Engineer: The target is coenzyme PQQ synthesis protein D (PqqD) from Bacillota, and the binder is an antibody Fv.

Target sequence: MEAKRFVLRKVAGENILVPVGNTALTFNGLVTLNESGAFLWKHMEKNRTREELVQEVLQEYEVSEEQARLDIGQFLTYLAKAGVLE

Starting design: VH: EVQLVQSGAEVKKPGESLKISCKGSGYTFTYYYIGWVRQMPGKGLEWMGDIIPMWGLKTYSEKFKVQVTISADKSISTAYLQWSSLKASDTAMYYCARHHEIDDDDDGDYDEYWGQGTLVTVSS VL: DIVMTQTPLSLSVTPGQPASISCRSSQSLLNSNGNSYLHWYLQKPGQSPQLLIYKASNRDSGVPDRFSGSGSGTDFTLKISRVEAEDVGVYYCSQDLKYPITFGQGTKVEIK

In silico complex, binder last:
């Protein structure tokens, strides 16, 4: 089980990914999310697979499966670029 | 037709606030990154930060993260770049650009569009 | 930050002759998906930058086939097989594998 690197906190009305543990010593970025992004992040924190995330989006939002996969892919890619994932 | 239309040129004094805009049309605004790029007179391109309007995700260059705020209003398909207190060194051309991030799966095209630029002049 | 270094910084080219611009990154731009996240832009005088080549070797829609990109990892090249008057401007390489997104210094191409 890998240690958690970020926690979601609401500060001054903004959802912020706050680095924790060793990541707090090395991470210099600032990543914020709106409420929809916070929703998806919370489901990711439950160690859900990409397929499980698609199911969560389809249950919560009125979008096609194709669009849900694209949206989740873009979300994950952005976090990787920002150094939040992998 | 995809278009990014930026607000007009600005002439400001040091210490004043400013909010410039980038309005997207011809596509689904919330599905694409909007980035801001600065070009100082006679200089190259500098990335300032990005936002994904769907998720409110934004990342700033270290140089700019305390200098500007990047935001978006999904209801009018518009991204913003704003300063709370301008400096003379903020004199530059500012571009917005839309780009599509292709995920791990190869799903086709990479496309990118740029706004026409907003010239900001800050002088006493 | 990934530093992008372009060479040369300026070119003066006889019309109809080839041109070649090099871009080197301080870190590999190769993603686990096999793509190098290196892009080429042209900024013509008085205009916004425009995308020419994405992911090292793919021409953007509408870009003439005299433009080609090559390279992987850290060393990349943009080639113009036959320079035309409309090709003048400043060429930039850029990476978006990791934030912050970074650009090369630019290569100014002129017709002599």
């Amino acid at each position: 089980m890998e240690a958690k690197r970020f926690v979601l906190r609401k500060v001054a009305g903004e959802n912020i990914l706050v680095p924790v543990g060793n990541t707090a010593l090395t991470f210099n970025g600032l990543v914020t999310l709106n409420e929809s992004g916070a929703f998806l992040w919370k489901h990711m924190e439950k160690n859900r697979t990409r397929e499980e995330l698609v199911q969560e989006v389809l249950q919560e939002y009125e979008v096609s499966e194709e669009q849900a996969r694209l949206d989740i892919g873009q979300f994950l890619t952005y976090l990787a670029k920002a150094g939040v994932l992998e | 037709e995809v278009q990014l239309v930026q607000s007009g040129a600005e002439v400001k004094k040091p210490g004043e606030s400013l909010k410039i805009s980038c309005k997207g049309s011809g596509y689904t605004f919330t599905y694409y990154y909007i980035g801001w790029v600065r070009q100082m007179p006679g200089k190259g391109l500098e990335w300032m930060g990005d936002i994904i309007p769907m998720w409110g995700l934004k990342t700033y260059s270290e140089k700019f993260k305390v200098q500007v705020t990047i935001s978006a209003d999904k209801s009018i398909s518009t991204a913003y770049l704003q300063w709370s207190s301008l400096k003379a060194s903020d004199t530059a051309m500012y571009y917005c650009a839309r780009h599509h991030e292709i995920d791990d799966d190869d799903d086709g095209d990479y496309d990118e569009y740029w706004g026409q630029g907003t010239l900001v002049t800050v002088s006493s | 930050d990934i530093v992008m270094t372009q060479t040369p910084l300026s070119l003066s080219v006889t019309p109809g002759q080839p041109a070649s611009i090099s871009c080197r990154s301080s870190q590999s731009l190769l993603n686990s998906n096999g793509n190098s996240y290196l892009h080429w832009y042209l900024q013509k005088p008085g205009q916004s930058p425009q995308l020419l080549i994405y992911k090292a070797s793919n021409r953007d829609s509408g870009v003439p086939d005299r433009f080609s990109g090559s390279g992987s990892g850290t060393d990349f090249t943009l080639k113009i097989s036959r320079v035309e008057a409309e090709d003048v401007g400043v060429y930039y390489c850029s990476q978006d594998l990791k934030y912050p997104i970074t650009f090369g210094q630019g290569t100014k191409v002129e017709i002599k």

Where is the site?

Analyst: It spans helices carrying Phe75, Tyr78 and Lys81, a strand from Leu30 to Leu33, and nearby loops. Binder residues take H: or L: for heavy or light chain, target residues have no prefix, and numbering is sequential along each chain. Nothing here is measured; structures and outcomes alike are a model's predictions.

Engineer: What happens to binding if we go with H:Y31D, H:W55V and H:E101D?

Analyst: Predicted binding gets far weaker, so the start remains the working design. There, H:Tyr31 touches Gln67, H:Glu101 forms a salt bridge with Lys81, and H:Trp55 nestles against Ser36, Gly37, Leu40, Asp71 and Phe75. The variant cannot be placed reliably. Losing the large tryptophan ring may matter, but the edits aren't separated.

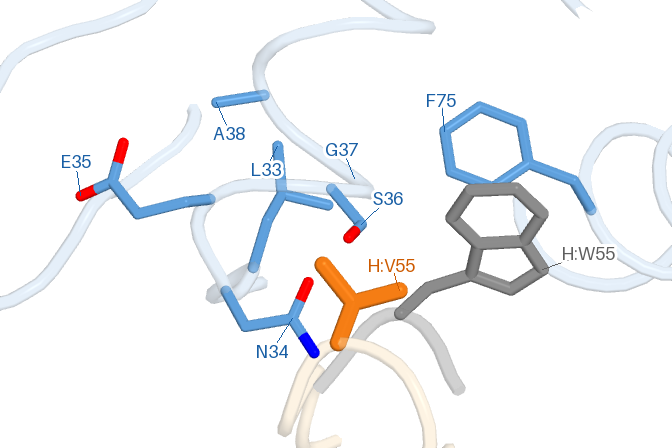
H:W55V overlaid on the earlier pose near Asn34 and Phe75, with the old side chain gray, the new one orange and target residues blue. Throughout, dashed lines are the polar contacts of just the one model drawn; the text follows the consensus of the predictions, so the two can differ.

Engineer: After H:Y33Q, how well does this binder bind?

Analyst: Better, the model predicts, and the edit joins the working design. Both residues at this CDR-H1 position lie against Tyr78, so the contacts don't explain the gain.

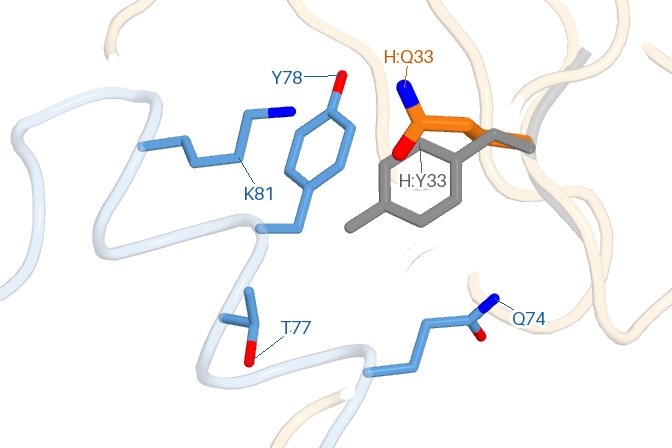
H:Y33Q beside Gln74, Thr77, Tyr78 and Lys81.

Engineer: Does H:I52L make the association less stable?

Analyst: No, the modelled association becomes more stable, and the edit stays. Leucine keeps isoleucine's contacts with Gln74 and Tyr78, while H:Met54 gains Asp71 and H:Leu57 loses Leu79. Moving the side chain's branch point may let CDR-H2 settle more comfortably.

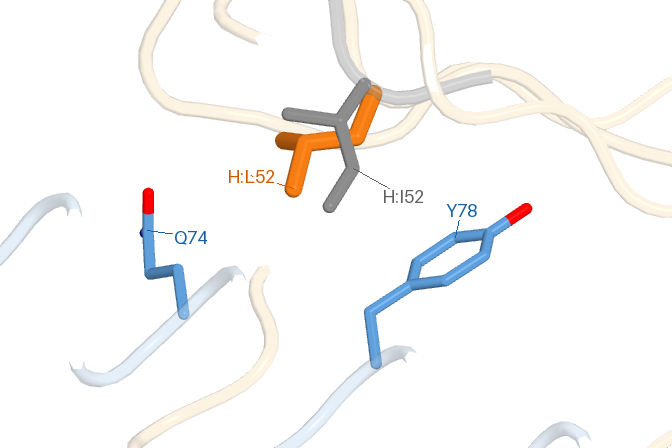
H:I52L beside Gln74 and Tyr78.

Engineer: Would you expect H:G56S, H:L57I and H:K58N to help engagement?

Analyst: No, they are expected to hinder it, and are dropped. H:Ser56 rests on Asn34 and H:Ile57 adds Leu79, but H:Asn58 trades lysine's salt bridge with Glu14 for another hydrogen bond to Thr32. Hydrogen bonds to Asn34 and Asn28 disappear elsewhere. No single edit can be blamed.

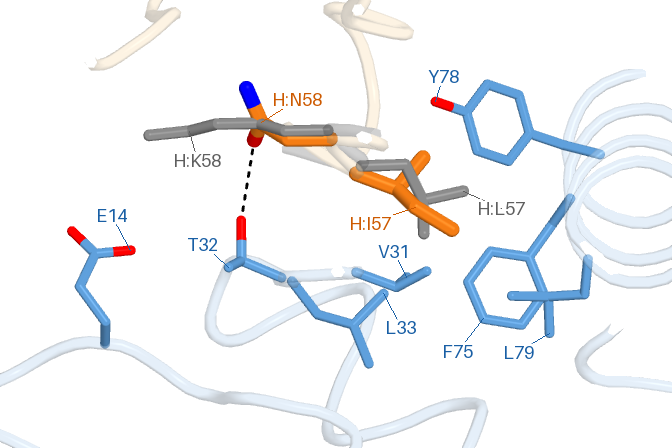
H:L57I and H:K58N near Glu14, Thr32, Tyr78 and Leu79.

Engineer: If we introduce H:Y31I, H:K58S and L:K98E, should the binder improve?

Analyst: Yes, improvement is predicted, and all three enter the working design. H:Ile31 exchanges tyrosine's Gln67 contacts for hydrophobic packing against Leu70. H:Ser58 gives up the Glu14 salt bridge but keeps the backbone pairing with Thr32. L:Glu98, like the lysine before it, only grazes Lys81. This trial alone can't divide the credit.

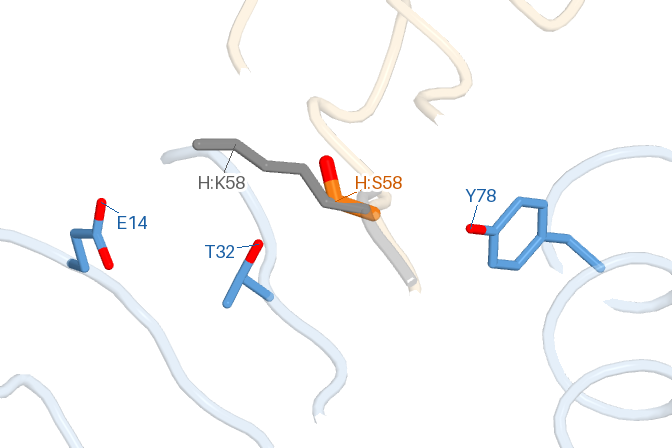
H:K58S near Glu14, Thr32 and Tyr78.

Engineer: What happens to binding if we put that lysine back, with H:S58K?

Analyst: Predicted binding gets much weaker, so serine stays. Lysine doesn't recover its salt bridge, and two backbone pairings vanish: its own with Thr32, and H:Tyr60's with Leu30. H:Asp50 and H:Thr59 also stop packing against Tyr78. Serine therefore matters in this background, perhaps by letting the backbone lie close along the target's strand.

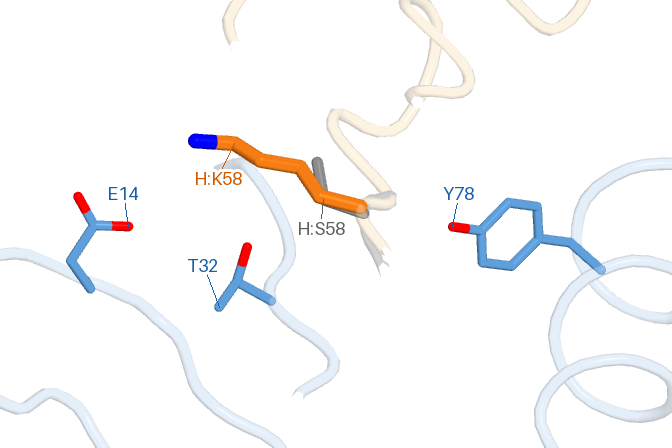
H:S58K near Glu14, Thr32 and Tyr78.

Engineer: How well does it bind after H:W55F?

Analyst: Far less well, by prediction, so tryptophan stays. Phenylalanine retains most of this CDR-H2 residue's contacts, but misses Ile72 and the hydrogen bond to Asp71's backbone. The pocket seems to need the indole's reach and its NH donor, both of which phenylalanine lacks.

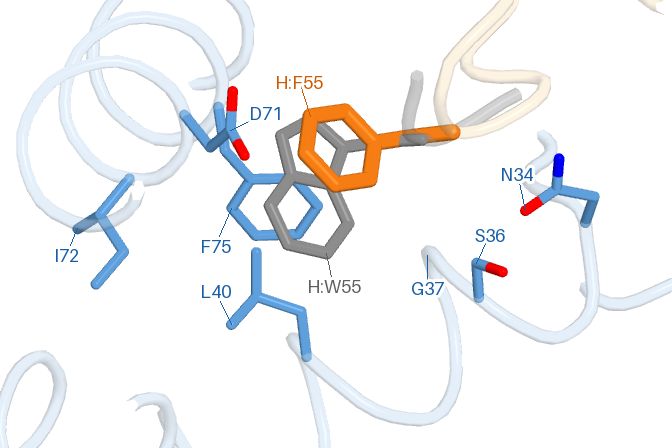
H:W55F among Leu40, Asp71, Ile72 and Phe75.

Engineer: Do H:W55V, H:G56N and H:E101D destabilize the association?

Analyst: Yes, the computed association is far less stable, and none is kept. Beforehand, H:Gly56 only skims the target and H:Glu101 hardly reaches Gln74; afterwards there is no dependable pose to inspect. The phenylalanine result makes tryptophan's loss a suspect, though the other edits may contribute.

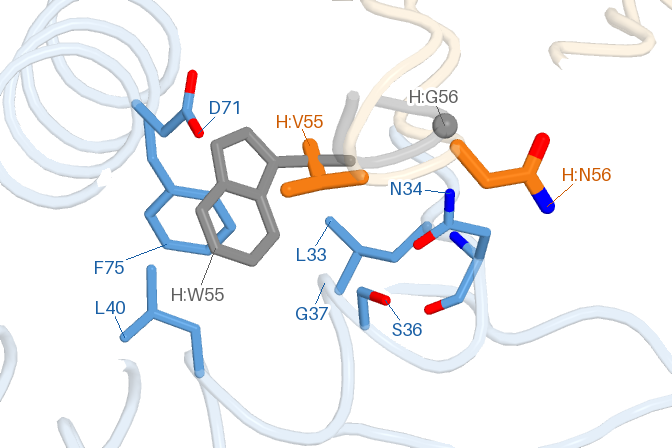
H:W55V and H:G56N overlaid on the earlier pose near Asn34, Leu40 and Phe75.

Engineer: Would you expect H:T59R to help it engage the target?

Analyst: No, it is predicted to hinder engagement badly, so threonine stays. Both residues contact Tyr78, but threonine's hydrogen bond to that side chain gives way to one with its backbone. L:Asp96 loses its Lys81 salt bridge and L:Tyr99 leaves Tyr78, suggesting that the long, positive arginine disturbs neighbouring CDR-L3.

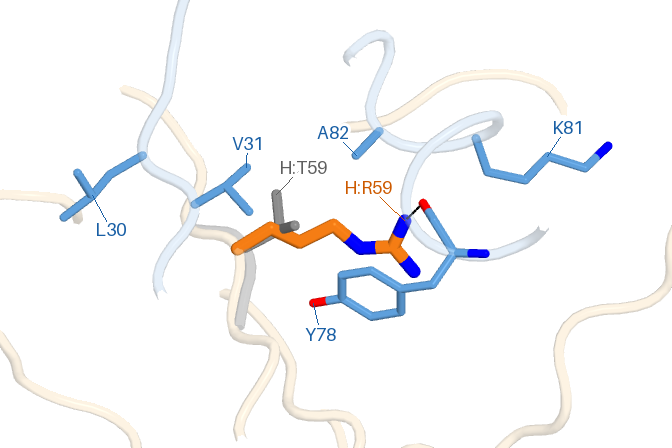
H:T59R near Val31, Tyr78 and Lys81.

Engineer: Should we expect improvement from L:Y99Q?

Analyst: No, expect a decline; the working design keeps tyrosine. Glutamine preserves the contacts with Lys81 and Ala82 but loses Tyr78. Packing between the two aromatic rings is probably what it cannot replace.

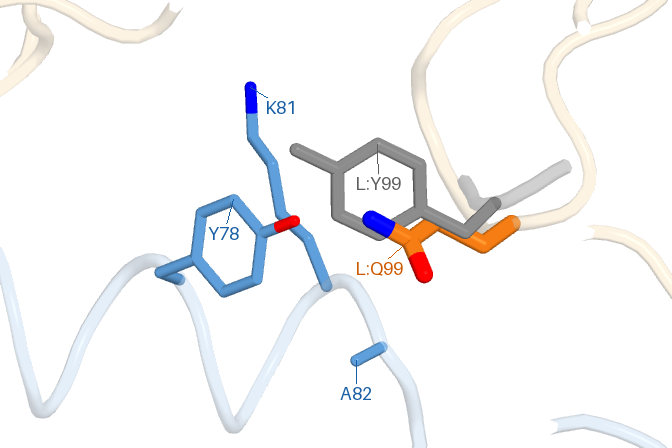
L:Y99Q beside Tyr78, Lys81 and Ala82.

Engineer: What happens with H:D50T, H:S58K and H:D103L?

Analyst: Modelled binding gets weaker, and the set is dropped. In CDR-H3, H:Leu103 settles against Thr77 and Lys81, where aspartate made little contact. But H:Thr50 nearly lets go of Tyr78, and the backbone pairings with Thr32 and Leu30 disappear, as with H:S58K alone. The decline is milder than for that edit, so the others may partly compensate.

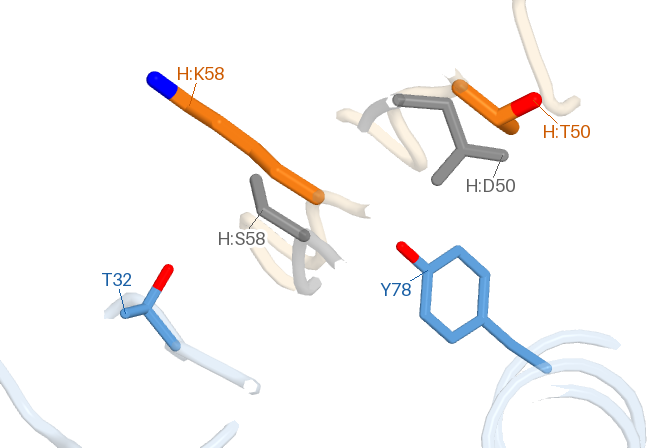
H:S58K and H:D50T near Thr32 and Tyr78.

Engineer: After H:S58D, how well does it bind?

Analyst: Much less well, the model predicts, so serine remains. Its backbone pairs with Thr32, whereas the aspartate variant's placement is too uncertain to read. Both charged replacements fare poorly in this background, which suggests that small and neutral suits the position.

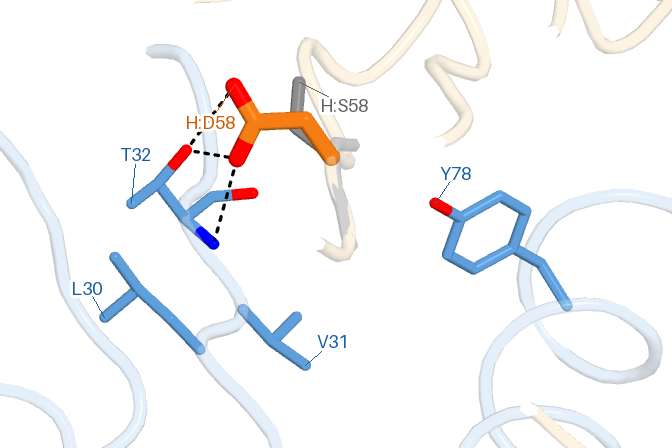
H:S58D near Leu30, Val31, Thr32 and Tyr78.

Engineer: Does H:G56Q make the complex less stable?

Analyst: Yes, predicted stability falls, and glycine stays. Glutamine leans on Asn34, which glycine only brushes, but H:Leu57 loses Leu33 and framework residue H:Lys65 loses its hydrogen bond to Asn28. New contacts with Gly29 and Val31 suggest that the binder shifts to make room.

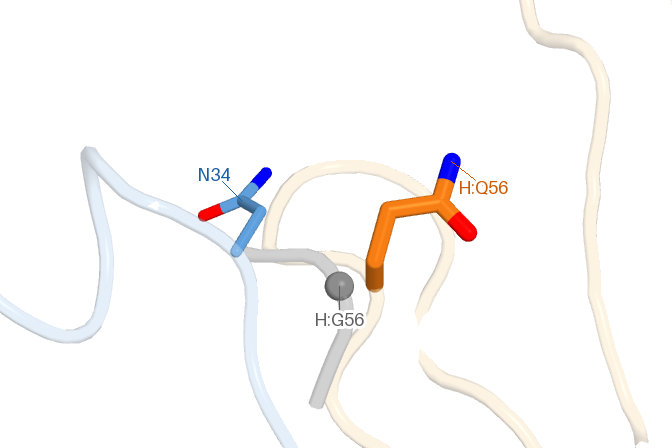
H:G56Q beside Asn34.

Engineer: Would you expect H:I102H to help?

Analyst: No, it is expected to hinder engagement, and isn't kept. This CDR-H3 isoleucine just grazes Thr77, and histidine finds no lasting contact. H:Ile31 loses its hydrogen bond to Gln74, so the effect may be indirect.

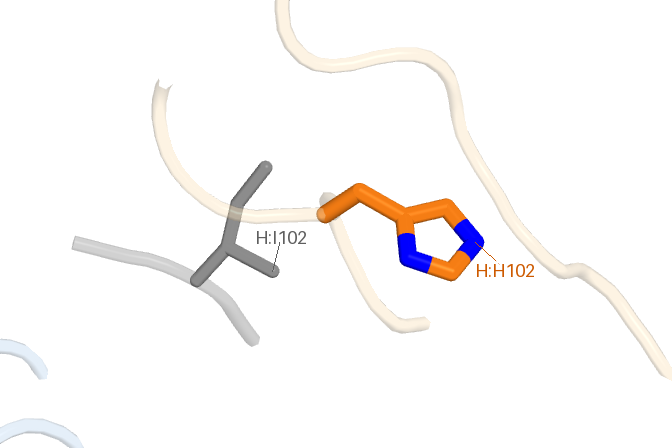
H:I102H with the old binder overlaid on the new pose, and no target residue close enough to draw.

Engineer: If we introduce H:G56I, should the binder improve?

Analyst: No, a decline is predicted, so glycine remains. Isoleucine adds packing against Asn34, with the same losses at Leu33 and Asn28 as glutamine. Since polar and hydrophobic replacements behave alike, the loop probably needs glycine's small size or backbone freedom.

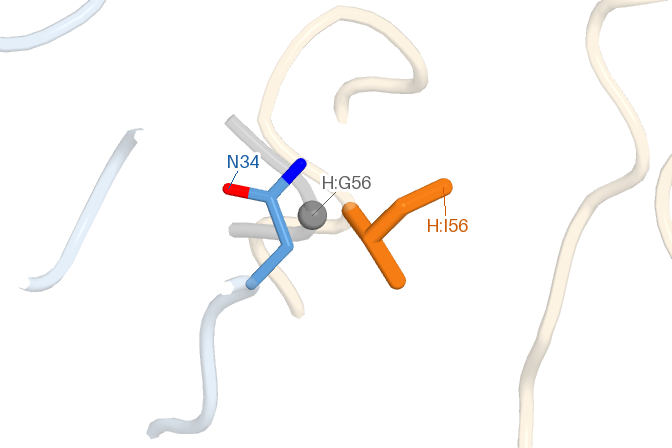
H:G56I beside Asn34.

Engineer: What happens to binding with H:D50G?

Analyst: It is roughly unchanged in the prediction, and the working design keeps aspartate. Side-chain packing and hydrogen bonding with Tyr78 give way to a backbone hydrogen bond, and H:Thr59 loses one bond to Tyr78. This CDR-H2 side chain appears dispensable despite its contacts.

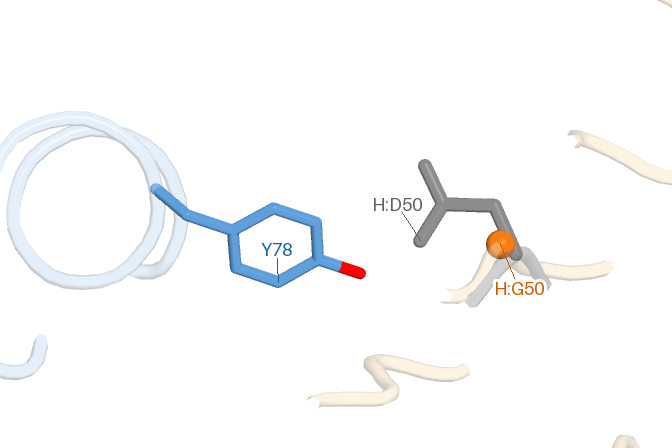
H:D50G beside Tyr78.

Engineer: Which design ranks best overall?

Analyst: The one carrying H:Y31I, H:Y33Q, H:I52L, H:K58S and L:K98E. It is predicted to be far better than the start, with a confidently modelled interface.

Final design: VH: EVQLVQSGAEVKKPGESLKISCKGSGYTFTIYQIGWVRQMPGKGLEWMGDILPMWGLSTYSEKFKVQVTISADKSISTAYLQWSSLKASDTAMYYCARHHEIDDDDDGDYDEYWGQGTLVTVSS VL: DIVMTQTPLSLSVTPGQPASISCRSSQSLLNSNGNSYLHWYLQKPGQSPQLLIYKASNRDSGVPDRFSGSGSGTDFTLKISRVEAEDVGVYYCSQDLEYPITFGQGTKVEIK

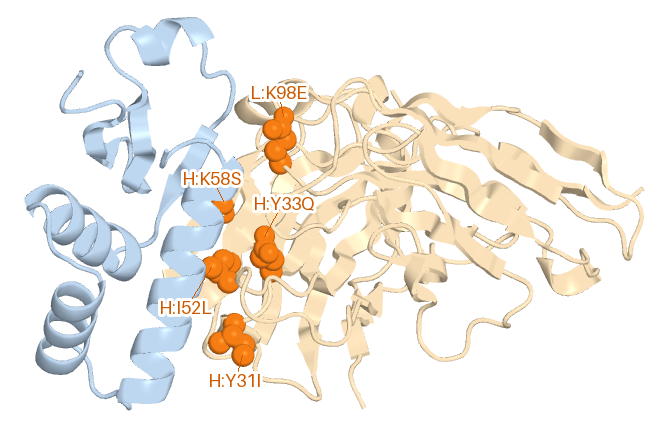
The whole final complex, with the target pale blue, the binder pale orange and side chains that differ from the start as orange spheres.

Engineer: What does this target want from a binder?

Analyst: The predictions favor an interface carried by CDR-H2. H:Trp55 fills the pocket between the helices and donates a hydrogen bond to Asp71's backbone. Glycine follows it, then hydrophobic H:Leu57 against Leu33 and Phe75. Small, neutral H:Ser58 appears to help the backbone pair with Thr32 and, through H:Tyr60, with Leu30.

Around Tyr78 they favor H:Gln33, H:Leu52, the compact hydroxyl-bearing H:Thr59 and aromatic L:Tyr99, while acidic L:Asp96 meets Lys81. They disfavor shrinking H:Trp55, adding bulk at H:Gly56, putting a charge at H:Ser58, and substituting arginine for H:Thr59, glutamine for L:Tyr99 or histidine for H:Ile102. Extra contacts elsewhere are not expected to repay disturbing the pocket, the strand pairing or the packing around Tyr78.